The surface covered by this binder brings together helices, strands and loops of a ribosomal-protein-alanine N-acetyltransferase from an Anaerolineae bacterium. The helices contribute glutamates and a serine, the strands mix polar and nonpolar side chains, and the loops are rich in aromatic rings. The binder is a 116-residue nanobody, numbered sequentially along its chain rather than by an antibody scheme. Every structure and every verdict on binding here comes from computation, not measurement.

The target sequence: MTEADLDEVLEIERRSFAQPWSARAFRSEISLPYALYLVARPAKGAPPTRTIRLWPPRKGRETTPRPPVVGYAGVQWILDEGHITTLAVHPAYRRRGIGALLLLNLAERARERGVTRLTLEVRVSNQAAQRLYEAFGFRVEGRRLRYYADGEDAWIMWSERLDAPESLARLERLRQKFESRWHAEGTLSGGKARDAYPGTGNLV

The starting nanobody, our current lead as we begin: QVQLQESGGGLVQAGGSLRLSCVASGRSIEYDLMVWFRQAPGKERKFVAAIRDDVAGSAESVKGRFTISRDNAKNTVHLQMNSLKPEDTAVYYCHSLDLAYREAYWGKGTQVTVSS

Modelled complex:
């Protein structure tokens, strides 16, 4: 996600959340060395649009015409704990696996940075998001009372350990499932040091 | 909704210590990601330390010298700075990301000057 993406991101944000993030909040977040924000765009000329490209790419540079942003997601990390800050898909593109693609890529990139578990808050009323997270091995481990501005509670969900064999196998199965339906940029790359945290490999 | 106010900056000799405070008002920051940044003259703003719940971390350049902590009863975040060096001279900013209210907040900053 870059400054050039923000107008399109904010359009989705306003359609997705009663309390949309401001442009200022997004600019602050995309500049943080301990955060990663992805945007998803359909591949141009793919009928049906089965190819989604993520920015920034994992490796290399892709130069394509800029089809519209259809989704975005973000993660922040401290030590080995990642916190999913947002995940949204444009209403016209929902139920096509784009949310799952974004989450898969966030989990993989977080793991490459030494993150071993992910956490998030989700509205207790948001069953669609909860089902998505459960399919990725997240489980409810707590509740924050009246967490949201409108007084709704949040579930606190935690992933399994991202580096566990069972977790890697789940992510691989999910990758194959979505790659057979959608072509995603930034295939999983090995060889990055796990100590890529801002300031240290372990913030203990 | 949230206002952040830093304090505790000043002039200190190399090897000395300072304790910065960031007091939040308007709402509890208990669940926020709280971050200290610093900006040296003519430089970009840089990450110093962050805390979320009980998990805290710092930049490599200050590891072992700076410690971030939280006092939820006072709605306050602290930065304990020990073994200060001239290169630590900067304006120190407190930052909060509020995921529930979907807003980011910055303090006005506090000047830290370390003399050789």

Does tryptophan in place of Leu99, in CDR3, give the nanobody better affinity than the current lead has? No, the predicted affinity is poorer. Leucine rests against the target's Trp21, His83 and Thr85. Tryptophan keeps the last two but trades Trp21 for Gln76, while the binder's Arg52 ends up near the like charge of target Arg144. The large ring probably fits this space less comfortably, and leucine stays.

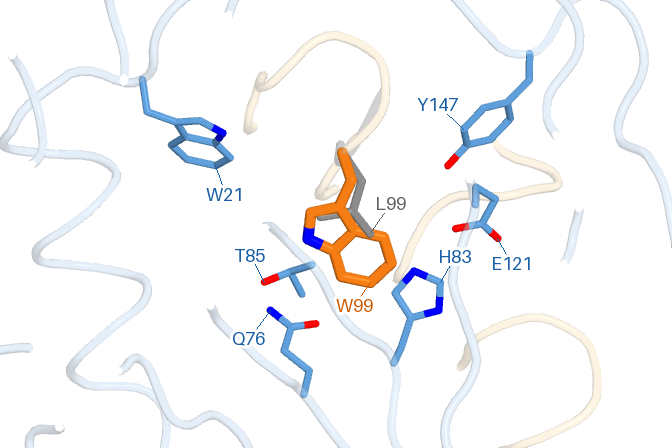
Tryptophan in place of Leu99 near target Trp21, Gln76, His83 and Thr85, with the old side chain gray, the new one orange and target residues blue. Throughout, dashed lines are the polar contacts of just the one model drawn; some don't hold up in repeat predictions, and the text doesn't count them.

Does phenylalanine in place of Tyr101, also in CDR3, strengthen binding? No, predicted binding stays about the same. Either ring lies against Ala149 in a target loop, which suggests that the tyrosine hydroxyl adds little. Elsewhere, the binder's Val55 gains contact with target Glu81 and its Phe47 loses target Pro33. We keep tyrosine.

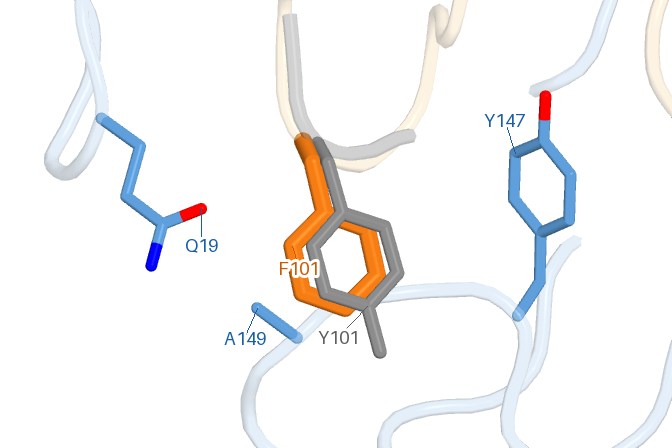
Phenylalanine in place of Tyr101, with target Gln19, Tyr147 and Ala149.

With methionine in place of Ser58, in CDR2, does the nanobody bind more or less avidly? Apparently neither; modelled binding looks unchanged. Serine only grazes the target's Pro198, Gly199 and Thr200, and methionine finds no lasting contact. A longer, greasier side chain seems to have nothing to settle against here, so serine remains.

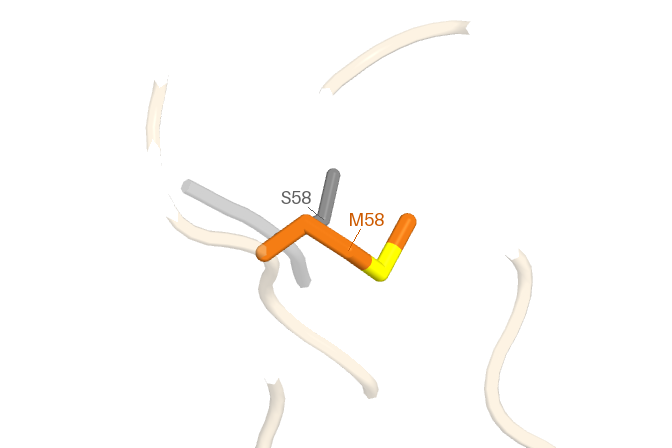
Methionine in place of Ser58, with no target residue close enough to be drawn.

Would aspartate in place of Arg102, in CDR3, be a step backward? Yes, predicted binding worsens greatly. Arginine forms a salt bridge with the target's Glu13, hydrogen-bonds to Thr86 and the Gln19 backbone, and lies against Phe17, Gln19, Pro20 and Trp21. The variant has no reliable modelled pose, so its contacts are unknown. A short, negative side chain presumably cannot replace that network, and could repel Glu13. Arginine stays.

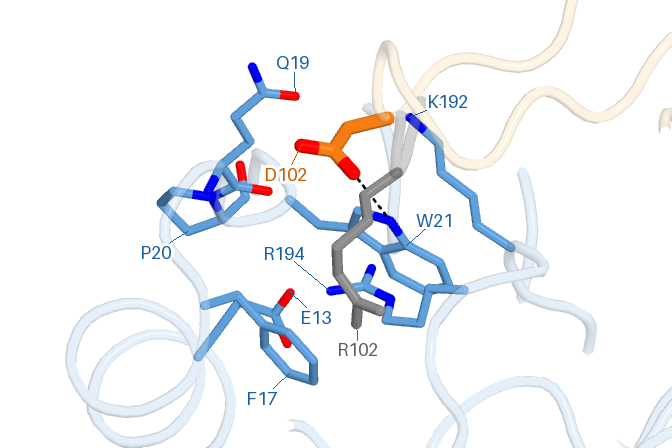
Aspartate in place of Arg102, with target residues including Glu13, Phe17, Gln19, Pro20 and Trp21.

Does the variant with arginine in place of Val55, in CDR2, gain or lose affinity? Neither; predicted affinity is conserved. Valine makes nonpolar contact with the target's Ile78 and Leu79, whereas arginine forms salt bridges with Asp80 and Glu81 and leans on the latter. The new charge pairs may simply offset the lost packing, since charged groups must shed water to meet. Valine is retained.

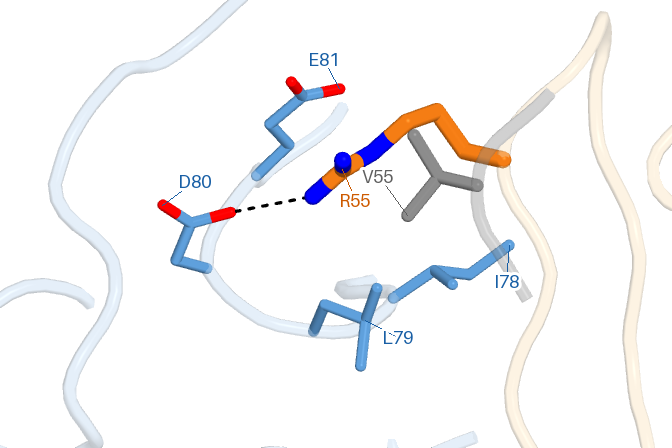
Arginine in place of Val55, with target Ile78, Leu79, Asp80 and Glu81.

Does proline in place of Arg52, in CDR2, improve on the affinity of the current lead? No, the computed affinity is far poorer. Arginine lies against His83, on a target strand, and hydrogen-bonds to it; with proline, the complex cannot be modelled with confidence. Proline both removes the hydrogen-bonding side chain and constrains the backbone, and either could be responsible. We keep arginine.

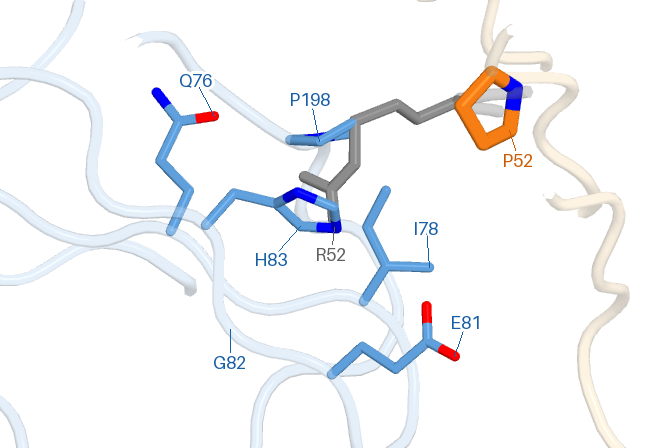
Proline in place of Arg52, with target residues including Gln76, Ile78, Glu81 and His83.

Is binding strengthened by glutamine in place of Asp53, the next residue in CDR2? No, it is predicted to stay about the same. Aspartate's salt bridge with the target's Arg144 becomes a hydrogen bond to the same residue. A neutral polar partner therefore seems to serve that arginine about as well as a charged one. Aspartate remains.

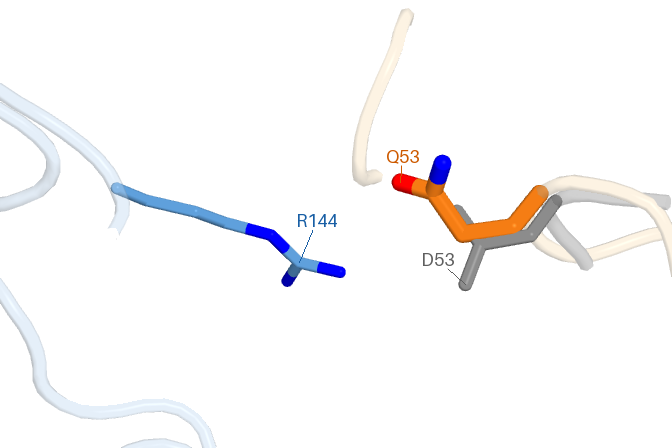
Glutamine in place of Asp53, with target Arg144.

With leucine in place of Arg102, back in CDR3, is the target bound more or less avidly? Much less avidly, the prediction suggests. As with aspartate, no trustworthy pose emerges. Leucine could in principle pack against the target's Phe17 and Trp21, but it cannot pair with Glu13 or offer side-chain hydrogen bonds to Gln19 and Thr86. Together, the two variants suggest that this site needs arginine's combination of reach, positive charge and hydrogen bonding. Arginine again stays.

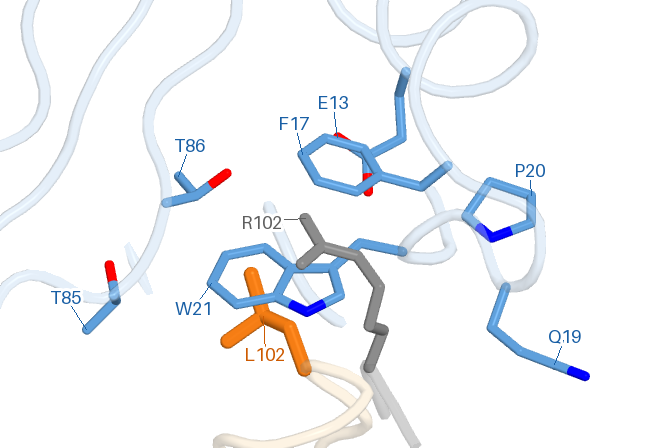
Leucine in place of Arg102, laid onto the earlier design's pose, with target residues including Glu13, Phe17, Trp21 and Thr86.

Would phenylalanine in place of Leu33, in CDR1, set the nanobody back? No, it is a predicted step forward. Leucine touches the target's Tyr34 and Gln76, while phenylalanine touches Gln76 and Ile78. The binder's Arg52 also gains a hydrogen bond to target Tyr147, although it sits near the positive Arg144. The ring may cover the strand surface better in this design, or the benefit may be indirect. This variant becomes the current lead.

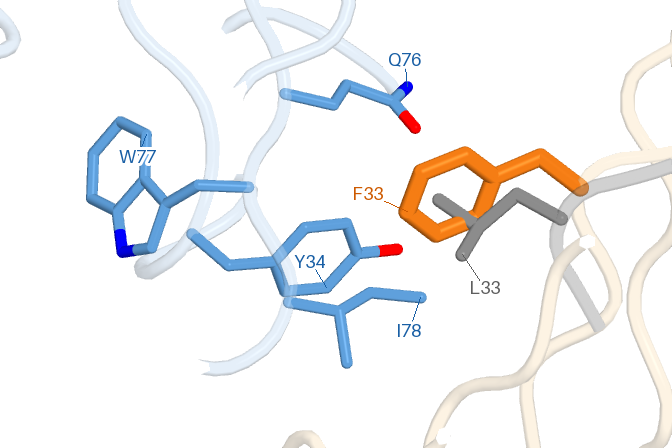
Phenylalanine in place of Leu33, with target Tyr34, Gln76, Trp77 and Ile78.

Is affinity gained or lost with asparagine in place of Asp32, next door in CDR1? It is gained, according to the prediction. Neither residue holds a steady contact with the target, so the contacts do not explain the result. Removing a negative charge might alter the loop's shape or the local electrostatics, but that is conjecture. The current lead now carries both Asn32 and Phe33.

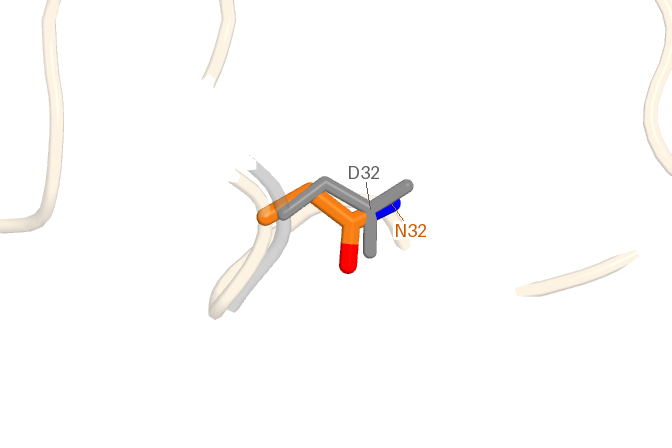
Asparagine in place of Asp32, with no target residue near enough to be drawn.

Does glycine in place of Ala100, in CDR3, give better affinity than this new lead has? No, the predicted affinity is about equal. Alanine nestles against the target's Tyr147 and Tyr148, while glycine makes a backbone hydrogen bond to Tyr147. The binder's Leu99 picks up contact with target Trp21, but its Phe33 loses Ile78 and its Val55 loses Glu81. These small exchanges appear to cancel, and alanine stays.

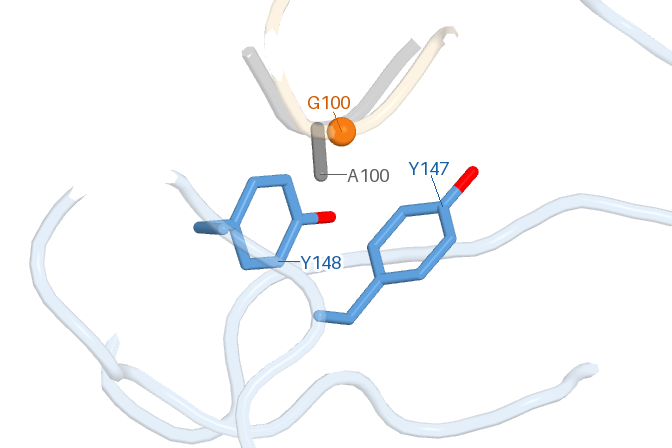
Glycine in place of Ala100, with target Tyr147 and Tyr148.

Does glutamine in place of Leu97, also in CDR3, tighten binding? No, computed binding is about the same. In the current lead, leucine rests on the target's Trp21; glutamine instead hydrogen-bonds to Glu29 and Gln76. With both aromatic and polar neighbors available, this position seems able to use either kind of chemistry. We keep leucine.

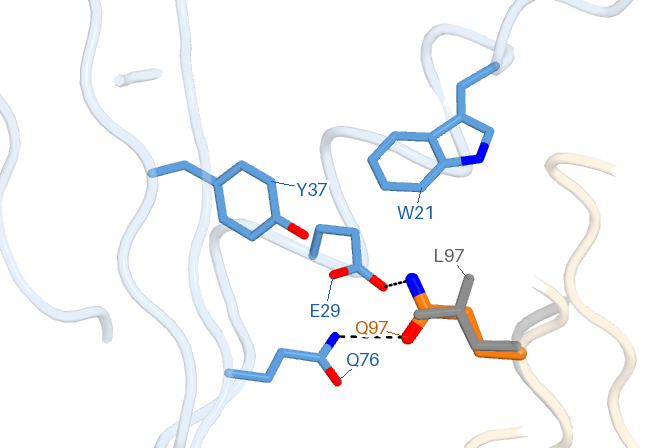
Glutamine in place of Leu97, with target Trp21, Glu29, Tyr37 and Gln76.

With aspartate in place of Ile51, in CDR2, does the nanobody hold the target more or less avidly? Less avidly, it seems from the prediction. Both residues merely brush the target's Ile78, so the contacts offer no explanation. In nanobodies this isoleucine commonly faces inward, and a charge there could unsettle the loop that presents the binder's Arg52. Isoleucine remains.

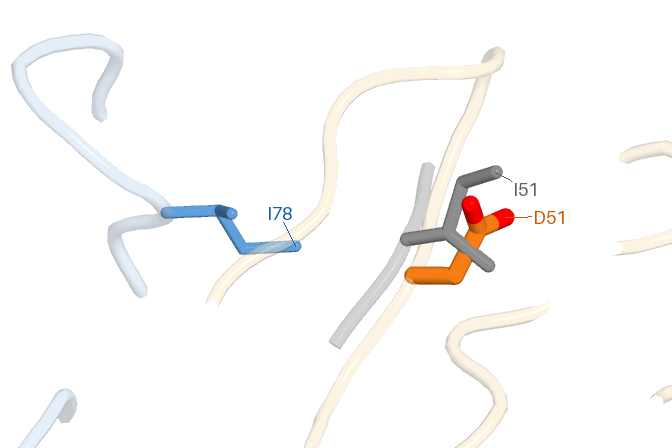
Aspartate in place of Ile51, with target Ile78.

Would leucine in place of Phe33, restoring the original CDR1 residue while keeping Asn32, be a step backward? No, in the prediction it is more like standing still. Phenylalanine in the current lead contacts the target's Tyr34, Gln76 and Ile78, and leucine keeps only Tyr34. The binder's Arg52 gains a hydrogen bond to target Gln76, loses a salt bridge with Glu121 and escapes the like charge of Arg144, while its Val55 loses Glu81.

Phenylalanine's earlier advantage is thus not evident with Asn32 present, so we should be wary of calling the ring essential. It stays in the current lead because leucine brings no improvement.

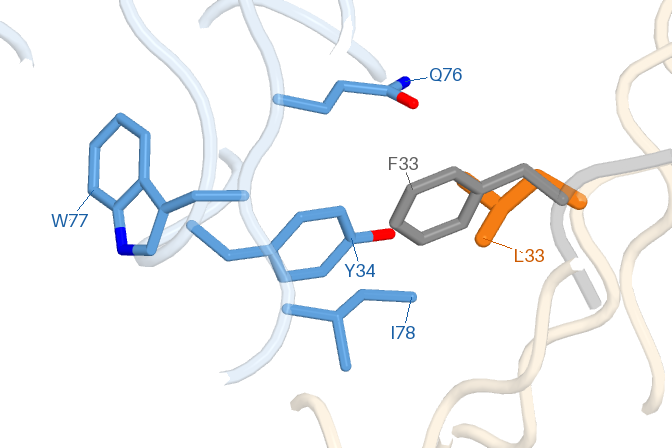
Leucine in place of Phe33, with target Tyr34, Gln76, Trp77 and Ile78.

Does the variant with glutamate in place of Ser58, in CDR2, gain or lose affinity? Neither; its modelled affinity holds level. Serine has no persistent target contact in the current lead, and glutamate makes none either. Taken with the methionine variant, this suggests a position too peripheral for size or charge to matter much. Serine is kept.

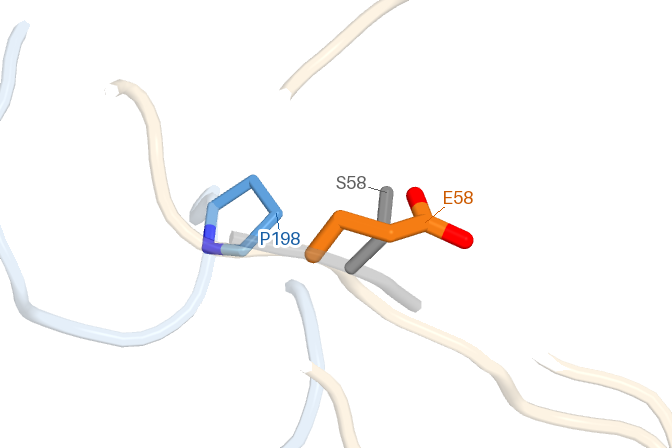
Glutamate in place of Ser58, with target Pro198.

Does tryptophan in place of Ala100, in CDR3, offer better affinity than the current lead? No, the predicted affinity is far poorer. Alanine sits against the target's Tyr147 and Tyr148. Tryptophan keeps Tyr148 and reaches Gln19, Arg123 and Ala149, but loses Tyr147, so touching more of the target is no guarantee of a better fit. Since glycine is tolerated, the likely problem is bulk that keeps CDR3 from seating properly. Alanine stays.

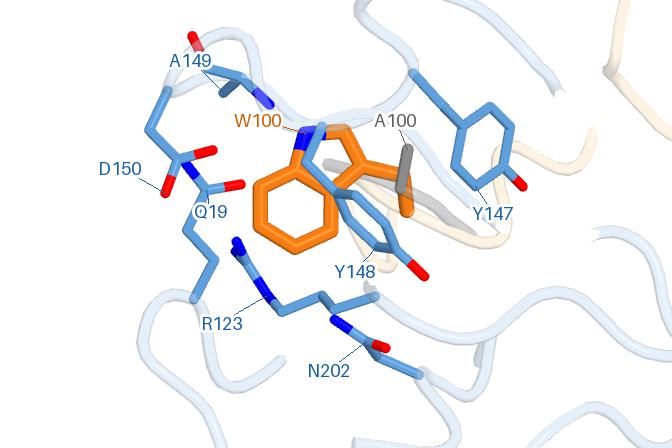
Tryptophan in place of Ala100, with target residues including Gln19, Arg123, Tyr147, Tyr148 and Ala149.

The best design overall carries asparagine in place of Asp32 and phenylalanine in place of Leu33. It is predicted to bind better than the starting nanobody, with a confidently modelled interface.

Its sequence: QVQLQESGGGLVQAGGSLRLSCVASGRSIEYNFMVWFRQAPGKERKFVAAIRDDVAGSAESVKGRFTISRDNAKNTVHLQMNSLKPEDTAVYYCHSLDLAYREAYWGKGTQVTVSS

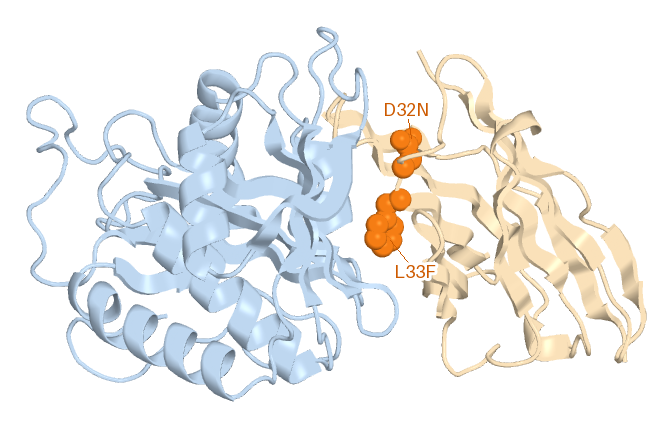
The whole final complex, with the target pale blue, the binder pale orange and the substituted side chains, Asn32 and Phe33, as orange spheres.

So what does this target want from a binder? The predictions favor keeping two arginines: Arg102, which pairs with target Glu13 and hydrogen-bonds to Thr86 beside Phe17 and Trp21, and Arg52, which engages target His83 and Glu121, though only proline is tested against it. They favor a small residue at binder position 100, beside the target's Tyr147 and Tyr148, and leucine over tryptophan at 99, against His83 and Thr85. In CDR1 they favor asparagine over aspartate at 32, for reasons the contacts leave open, with either phenylalanine or leucine at 33, by target Tyr34.

There is more freedom elsewhere on the binder. Position 53 accepts aspartate or glutamine opposite target Arg144, 101 accepts either aromatic ring tried, 55 and 97 can trade packing for polar bonds, and 58 seems indifferent. What the predictions advise against is aspartate or leucine at 102, proline at 52, aspartate at 51, and the bulk of tryptophan at 99 or, especially, at 100.